# Changes to a minibinder against UPF0251 protein KGY68_00680

The target is the archaeal UPF0251 protein KGY68_00680.

Target sequence: MPRRRRGKRRGRRRGKRRVAKVPDKRVFSPESDEETPTISLKVEEVEALRLVDRENLTQEEAAGEMGVCRKTLWNDLKSARKKVAEALTEGKTIRIEGGSYSLK

Starting binder: SEDEELVIRAAAIIFTAYVDAGELSKEQQKAIYQNALKLLKKVLKETDDEEIKKTAKKLIKVLKKFAKEAGIDIEDAEDS

Predicted starting complex, target first:
Amino acid sequence: MPRRRRGKRRGRRRGKRRVAKVPDKRVFSPESDEETPTISLKVEEVEALRLVDRENLTQEEAAGEMGVCRKTLWNDLKSARKKVAEALTEGKTIRIEGGSYSLK
Amino acid sequence: SEDEELVIRAAAIIFTAYVDAGELSKEQQKAIYQNALKLLKKVLKETDDEEIKKTAKKLIKVLKKFAKEAGIDIEDAEDS
């Protein structure tokens, strides 16, 4: 009898998120000649903002669109909102970079 | 605080319109900016916190700068 072993549940990497699009512009700098601190915003953090704060989806609906649980969506959303508020009010550069996602 | 959360949400809303300006119609962008402006004006009217008022005023300036860059007129008319 051949021993057949299907892979166990896939290793859980940083849960991939489904993202509808990646922004064309990825660096948003204040108009300043001085060095400015940079805040990094992940692609999936931007997607969370788009779904919830722009498109007005519920957190559950947004989590479904991104293929993650609601807690993961909430953590992404909370982090993104705080980063954006800090950058816009303090004149910091936002750089959209990195993340763990698959493009839809 | 509740007022601080409203300001944080307004900042996020402003940013989402700005980052995706190439994918949104001017009408869509205007609606998003007007939503954020409504939140910020509510905070300015209702908050007792001078730091939050300053932050809201800064965000209104940012909002108007972004809208102007996109060629969008943002109404400042009062409801009367």
């Amino acid at each position: 009898m051949p021993r057949r072993r299907r892979g166990k549940r896939r290793g859980r990497r940083r849960g991939k998120r489904r993202v509808a699009k990646v922004p064309d512009k990825r660096v948003f700098s204040p108009e300043s000649d001085e060095e400015t601190p940079t805040i990094s915003l992940k692609v999936e953090e931007v997607e969370a903002l788009r779904l919830v704060d722009r498109e007005n989806l519920t957190q559950e609906e947004a989590a479904g669109e991104m293929g993650v649980c609601r807690k993961t969506l909430w953590n992404d959303l909370k982090s993104a909102r705080k980063k954006v508020a800090e950058a816009l009010t303090e004149g910091k550069t936002i750089r959209i970079e990195g993340g763990s996602y698959s493009l839809k | 605080s509740e007022d601080e959360e409203l300001v944080i949400r307004a900042a996020a809303i402003i940013f989402t319109a700005y980052v995706d300006a190439g994918e949104l119609s001017k009408e869509q962008q205007k609606a998003i900016y007007q939503n954020a402006l409504k939140l910020l004006k509510k905070v300015l009217k209702e908050t007792d916190d001078e730091e939050i008022k300053k932050t809201a005023k800064k965000l209104i300036k940012v909002l108007k700068k972004f809208a102007k860059e996109a060629g969008i007129d943002i109404e400042d008319a009062e409801d009367s």

All structures and shifts in binding described here come from computation, not measurement.

## 1. Positions 15, 23 and 59

The first round changes the binder's F to Y at position 15, E to L at 23 and L to Y at 59. In helix 1, F15 lies against target F28, L41, V84 and I94, and E23 is near the like-charged target D24. In helix 3, L59 meets target L88 and T89.

If these changes are made, binding is likely to be far poorer, so the starting design remains the baseline. L23 reaches target K21 and Y59 hydrogen-bonds to T89, but Y15 loses L41 and V84. A hydroxyl may suit this nonpolar pocket badly, though it is not tested alone.

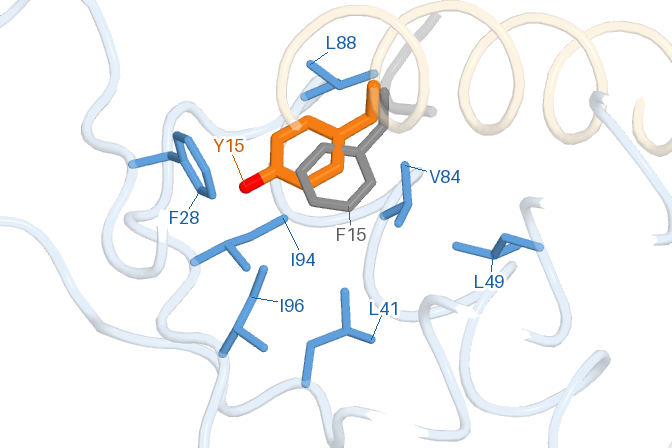
F to Y at position 15, with the old side chain gray, the new one orange and target residues, including F28, L41, V84 and I94, blue. Only one of the repeated predictions is pictured each time, with dashes for its possible hydrogen bonds; some don't hold up in repeat predictions, and the text doesn't count them.

## 2. Positions 16, 23 and 24

T becomes D at position 16, E becomes F at 23 and L becomes F at 24. Binder T16 rests on target L49 and R54, E23 neighbors target D24, and the loop residue L24 grazes R54.

Under these changes, predicted binding is much worse, and they are dropped. The binder cannot be placed reliably. A carboxylate beside L49 is one possible cause, but either phenylalanine could contribute.

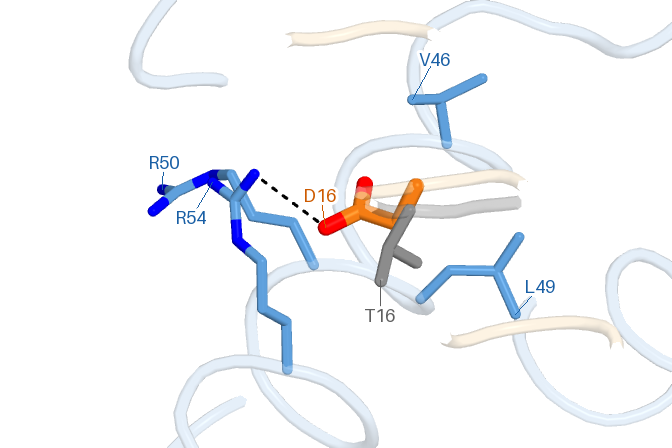
T to D at position 16, with target V46, L49, R50 and R54.

## 3. Positions 12, 15 and 66

This round changes A to F at position 12, F to T at 15 and F to H at 66. Binder A12 touches target D53, F15 occupies the nonpolar pocket, and F66 meets target L88.

Carrying all three, the binder is predicted to bind far worse than the baseline, which stands. No dependable complex emerges. Added bulk at 12 and an underfilled pocket at 15 are both plausible causes.

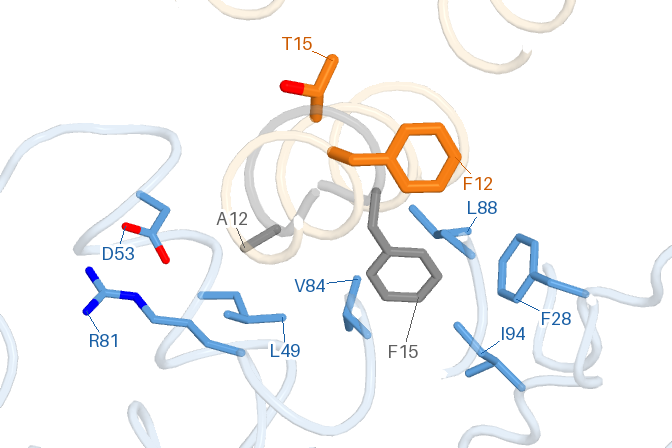
F to T at position 15 and A to F at 12, overlaid on the baseline pose, with target F28, L49, D53 and V84.

## 4. Position 15

The only change is F to D at position 15, replacing the ring that contacts target F28, L41, V84 and I94.

If it is made, binding is likely to be much poorer, and F15 stays. The binder's position becomes uncertain. Aspartate probably fails by leaving the pocket largely empty while bringing a charge among nonpolar side chains.

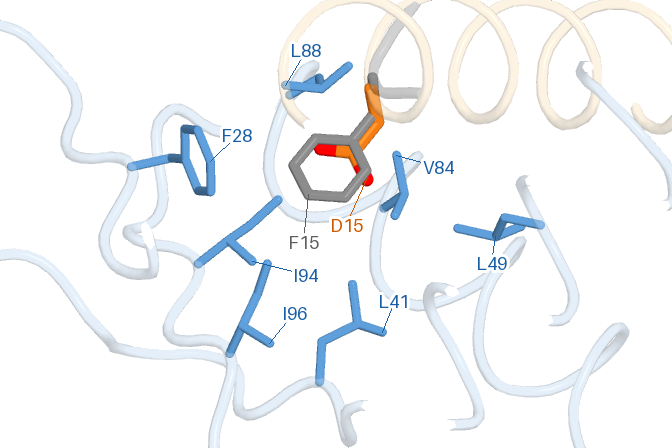
F to D at position 15, overlaid on the baseline pose, with target F28, L41, V84 and I94.

## 5. Position 12

A becomes G at position 12, removing a methyl group that touches target D53.

Under this change, predicted binding is better, and the variant becomes the baseline. G12 only brushes target L49, D53 and V84, while binder A11 gains V84 and binder I14 gains L88. Glycine usually destabilizes helices, but here it may let helix 1 settle closer to the target.

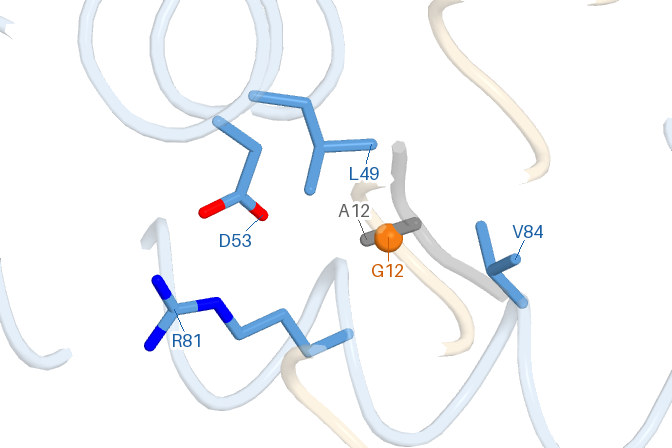
A to G at position 12, with target L49, D53, R81 and V84.

## 6. Positions 4, 12 and 13

The changes are E to D at position 4, G to K at 12 and I to H at 13. Binder E4 skims target K82, G12 lies lightly against L49, D53 and V84, and I13 rests on D53.

With these changes, the binder is expected to bind far worse than the baseline, and none is kept. No trustworthy arrangement is found. Crowding by K12 would fit the earlier results at that position, although the other changes may share the blame.

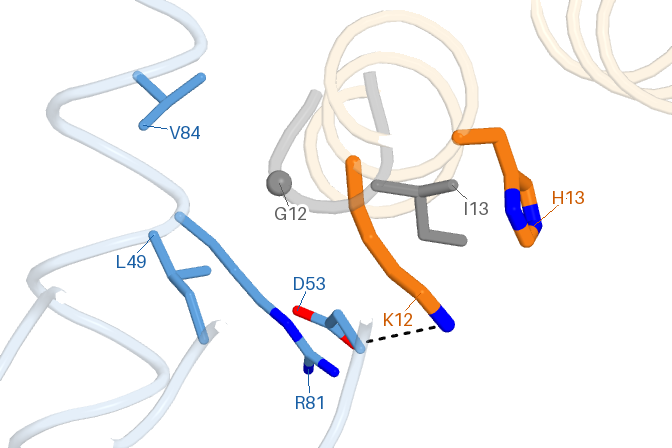
G to K at position 12 and I to H at 13, with target L49, D53, R81 and V84.

## 7. Positions 13, 59 and 66

I becomes L at position 13, L becomes F at 59 and F becomes L at 66. Binder I13 contacts target D53, L59 contacts L88 and T89, and F66 contacts L88.

If all three are made, binding is likely to be poorer, so the baseline holds. F59 keeps its partners, but L13 moves to target R54 and L66 to F28. Binder I8, I14 and V19 lose contacts while F15 and Y18 gain some, suggesting a shifted fit that cannot be traced to one change.

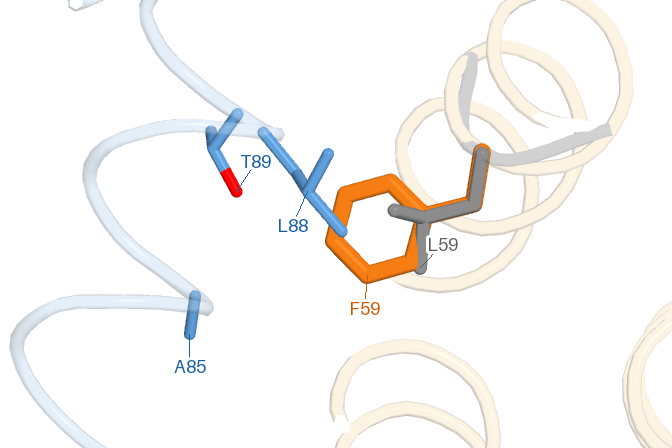
L to F at position 59, with the old binder overlaid on the new pose, beside target A85, L88 and T89.

## 8. Position 16

This round changes T to I at position 16, where the binder's threonine meets target L49 and R54.

Under this change, computed binding improves, and I16 joins the baseline. It keeps both partners and adds target R50 and D53, although binder I14 loses L88. A wholly nonpolar side chain probably suits L49 and the carbon stems of the surrounding charged residues better than a hydroxyl does.

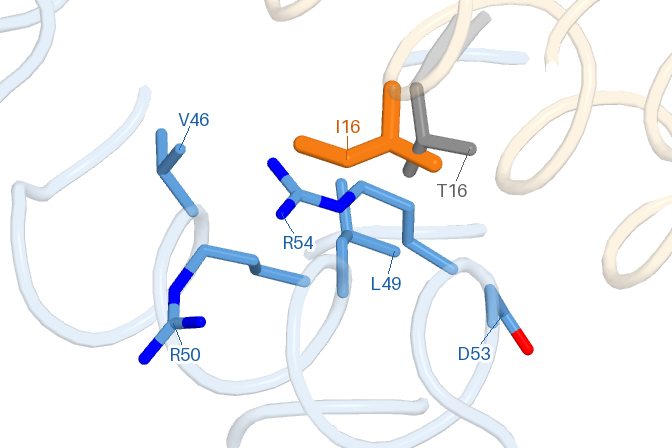
T to I at position 16, with target L49, R50, D53 and R54.

## 9. Position 15

F becomes W at position 15, in the pocket lined by target F28, L41, V84 and I94.

Carrying tryptophan, the binder is predicted to bind much like the baseline, which keeps F15. The larger ring also reaches target V46, L49 and L88, but binder I8, Y18 and V19 lose contacts with A85, F28 and P23, respectively. Gains inside the pocket may be offset by losses around it.

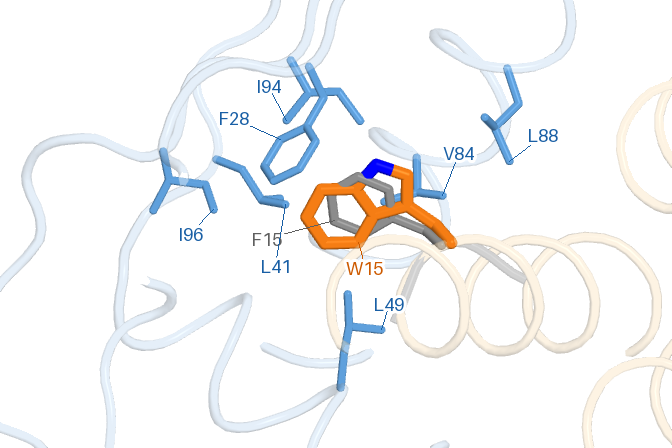
F to W at position 15, with target F28, L41, L49, V84, L88 and I94.

## 10. Position 11

The change is A to L at position 11, where the binder's methyl group faces target V84 and A85.

If leucine is introduced, binding is likely to be far poorer, and A11 is retained. The modelled complex is no longer reliable. The binder and target helices probably approach too closely here to admit a larger side chain.

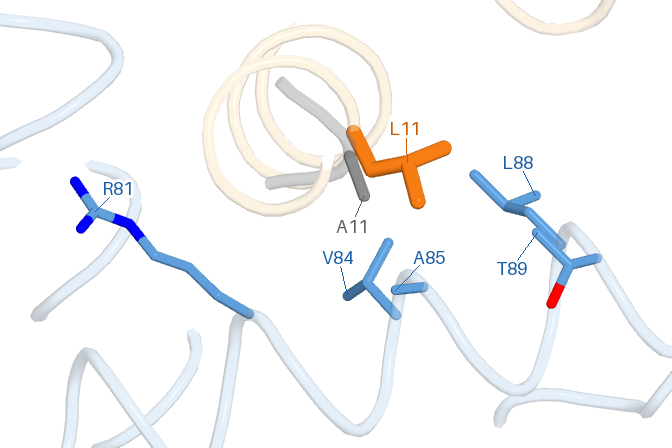
A to L at position 11, with target R81, V84, A85 and L88.

## 11. Positions 8, 15 and 19

I becomes E at position 8, F becomes W at 15 and V becomes A at 19. Binder I8 lies along target R81, K82 and A85, F15 sits in its pocket, and V19 touches target P23 and F28.

Under these changes, predicted binding is better, and all three enter the baseline. E8 stays against R81 and K82, W15 extends to target V46, L49, L88 and I96, and A19 keeps only F28. Binder E5 loses a salt bridge to target K78.

Since tryptophan alone makes little difference in round 9, the gain seems to need at least one accompanying change. E8 may suit its positive neighbors, or A19 may ease the larger ring's fit.

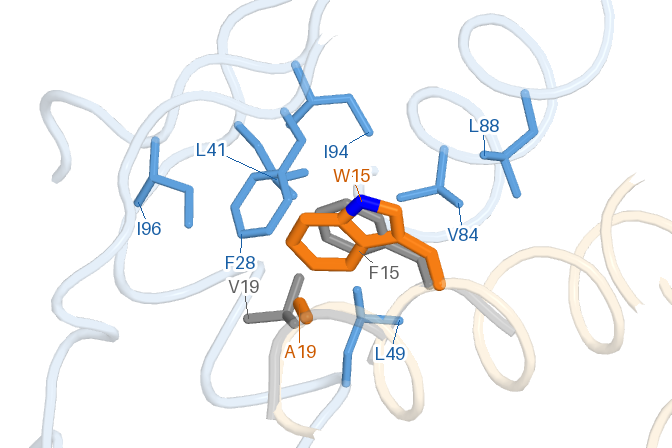
F to W at position 15 and V to A at 19, with target F28, L41, L49, L88 and I96.

## 12. Position 62

V becomes I at position 62, a helix 3 site that touches target L88.

Carrying isoleucine, the binder is expected to bind about as well as the baseline, so V62 stays. I62 meets the same leucine, and binder K58 gains a hydrogen bond to the backbone of target T89. Valine apparently covers L88 well enough already.

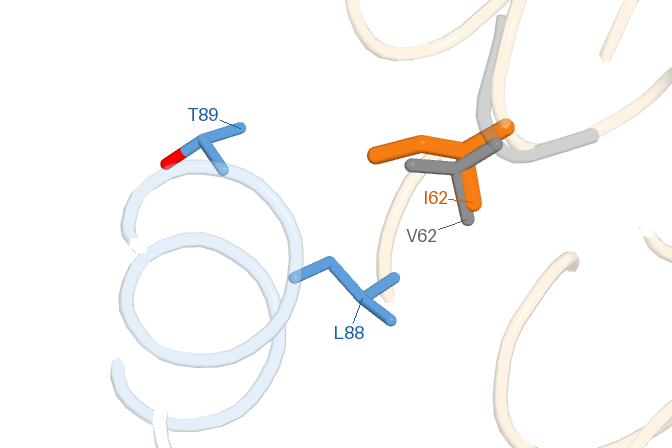
V to I at position 62, with target L88 and T89.

## 13. Positions 11, 14 and 15

The changes are A to E at position 11, I to V at 14 and W to M at 15. Binder A11 faces target V84 and A85, I14 grazes L88, and W15 fills the pocket.

If these are made, binding is likely to be much poorer, and the baseline is unchanged. The binder finds no convincing placement. Glutamate may crowd position 11, as leucine seems to, and methionine may underfill the pocket; their effects are not separated.

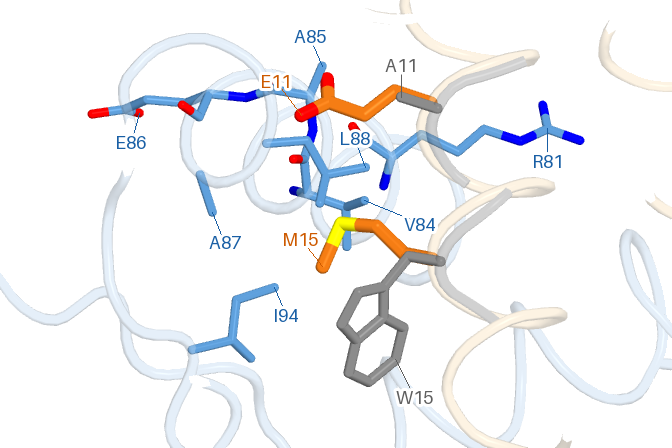
W to M at position 15 and A to E at 11, overlaid on the baseline pose, with target V84, A85, L88 and I94.

## 14. Positions 9, 24 and 62

R becomes A at position 9, L becomes E at 24 and V becomes H at 62. Binder R9 lies against target R81 despite their like charges, L24 touches R54, and V62 touches L88.

Under these changes, predicted binding is worse, and they are set aside. A9 removes the charge conflict, E24 forms a salt bridge with R54, and H62 hydrogen-bonds to the L88 backbone. However, binder E23 loses its own bridge to R54, and W15 loses target V46. The contacts do not clearly explain the decline.

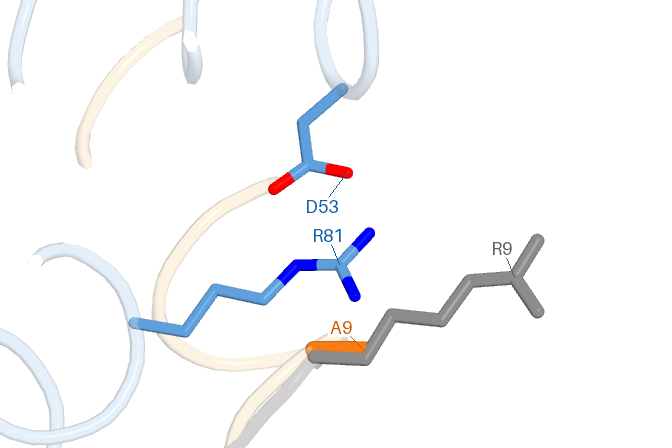
R to A at position 9, with target D53 and R81.

## 15. Position 11

This round changes A to V at position 11, opposite target V84 and A85.

With valine, the binder is predicted to bind far worse than the baseline, so alanine stays. V11 keeps both partners, but binder E8, R9 and I16 lose target K82, R81 and D53, respectively, while R9 gains a hydrogen bond to N56. Even this modest enlargement appears to push helix 1 out of place.

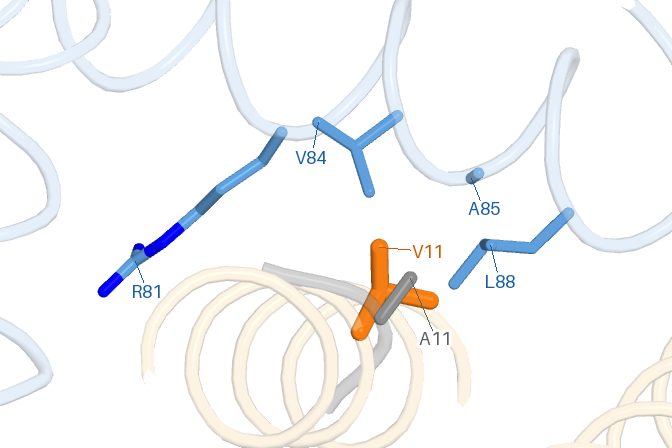
A to V at position 11, with target R81, V84, A85 and L88.

## 16. Position 16

I becomes V at position 16, shortening a side chain that contacts target L49, R50, D53 and R54.

If this change is made, binding is likely to be comparable, and I16 remains. V16 loses only R50. Valine is about the size of the original threonine, so nonpolar character may matter more here than reach.

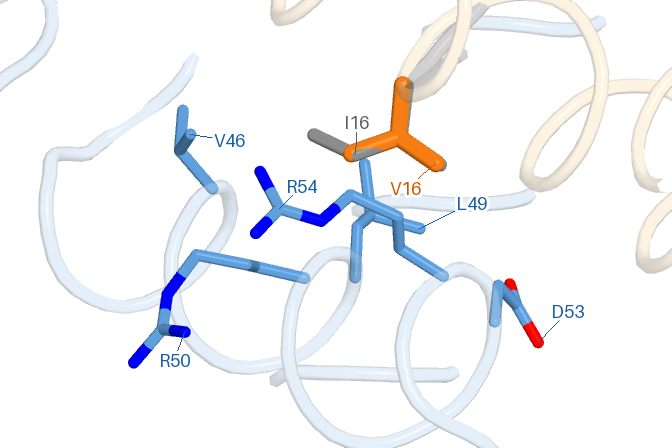
I to V at position 16, with target L49, R50, D53 and R54.

## 17. Positions 13, 58 and 65

The changes are I to K at position 13, K to T at 58 and K to R at 65. Binder I13 touches target D53, K58 touches T89, and K65 forms a salt bridge with E31.

Under these changes, predicted binding is essentially unaffected, and the baseline stands. Each new residue keeps its predecessor's partner, with R65 preserving the bridge and K13 forming none to D53. These sites seem fairly tolerant, although opposing effects could cancel.

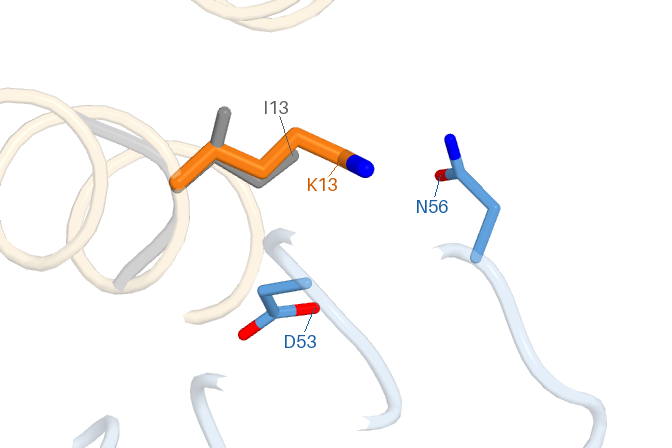
I to K at position 13, with target D53 and N56.

## 18. Position 5

E becomes M at position 5, where the binder makes only glancing contact with target K78.

Carrying methionine, the binder is expected to bind like the baseline, and the change is not kept. M5 leans on target W74, but this contact near the start of helix 1 is probably too peripheral to matter.

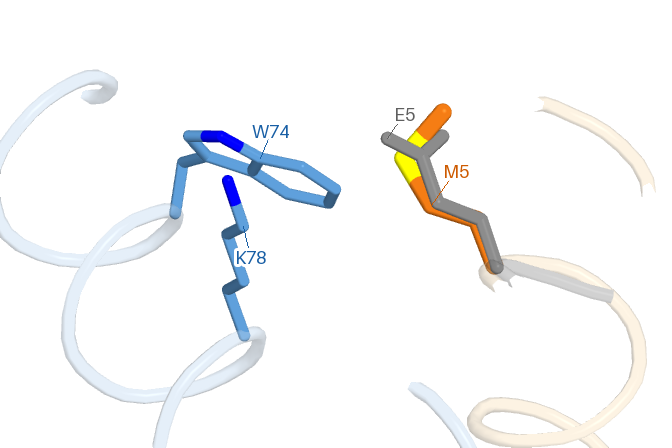
E to M at position 5, with target W74 and K78.

## 19. Position 13

I becomes L at position 13, next to target D53.

If this change is made, binding is likely to be similar, and I13 stays. L13 still meets D53, while binder I14 and I32 gain target L88 and R54. This tolerance suggests that the decline in round 7 owes more to the helix 3 changes, though the baseline there was different.

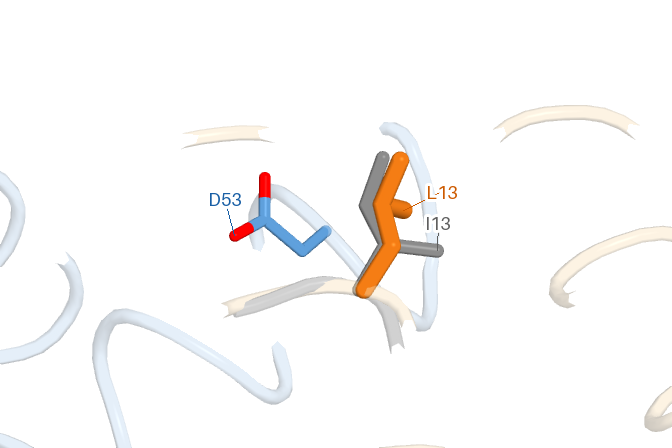
I to L at position 13, with target D53.

## What the predictions favor

The best design comes from round 11 and carries E8, G12, W15, I16 and A19. It is predicted to bind far better than the starting design, with a confidently modelled interface.

Final binder: SEDEELVERAAGIIWIAYADAGELSKEQQKAIYQNALKLLKKVLKETDDEEIKKTAKKLIKVLKKFAKEAGIDIEDAEDS

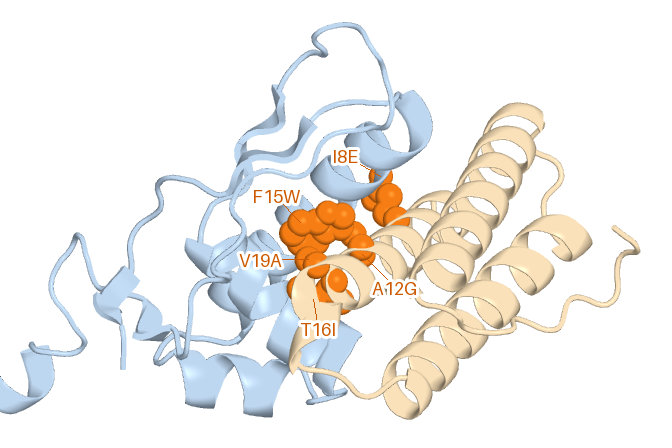
The final complex, with the target pale blue, the binder pale orange and side chains that differ from the start as orange spheres.

The predictions favor an interface carried by binder helix 1. Position 15 needs a large, nonpolar aromatic side chain, F or W, for the pocket around target F28, L41, V84 and I94. Position 16 suits I or V against target L49 and R54. The neighboring positions should be very small, with alanine at 11 facing target V84 and A85 and glycine at 12 near D53. E8 and A19 are favored in combination with W15, but their separate contributions are unknown.

In helix 3, nonpolar L59, V62 and F66 cover target L88. Binder D20 and E23 form salt bridges with target R54, E23 also with K21, and K65 with E31, though none is tested alone. Positions 5 and 13 tolerate some variation.

The predictions argue most clearly against enlarging position 11 or placing aspartate at 15. Bulk at 12, other polar or smaller residues at 15 and a charge at 16 also look unfavorable, but only in variants with several changes. Extra contacts or hydrogen bonds do not by themselves improve predicted binding.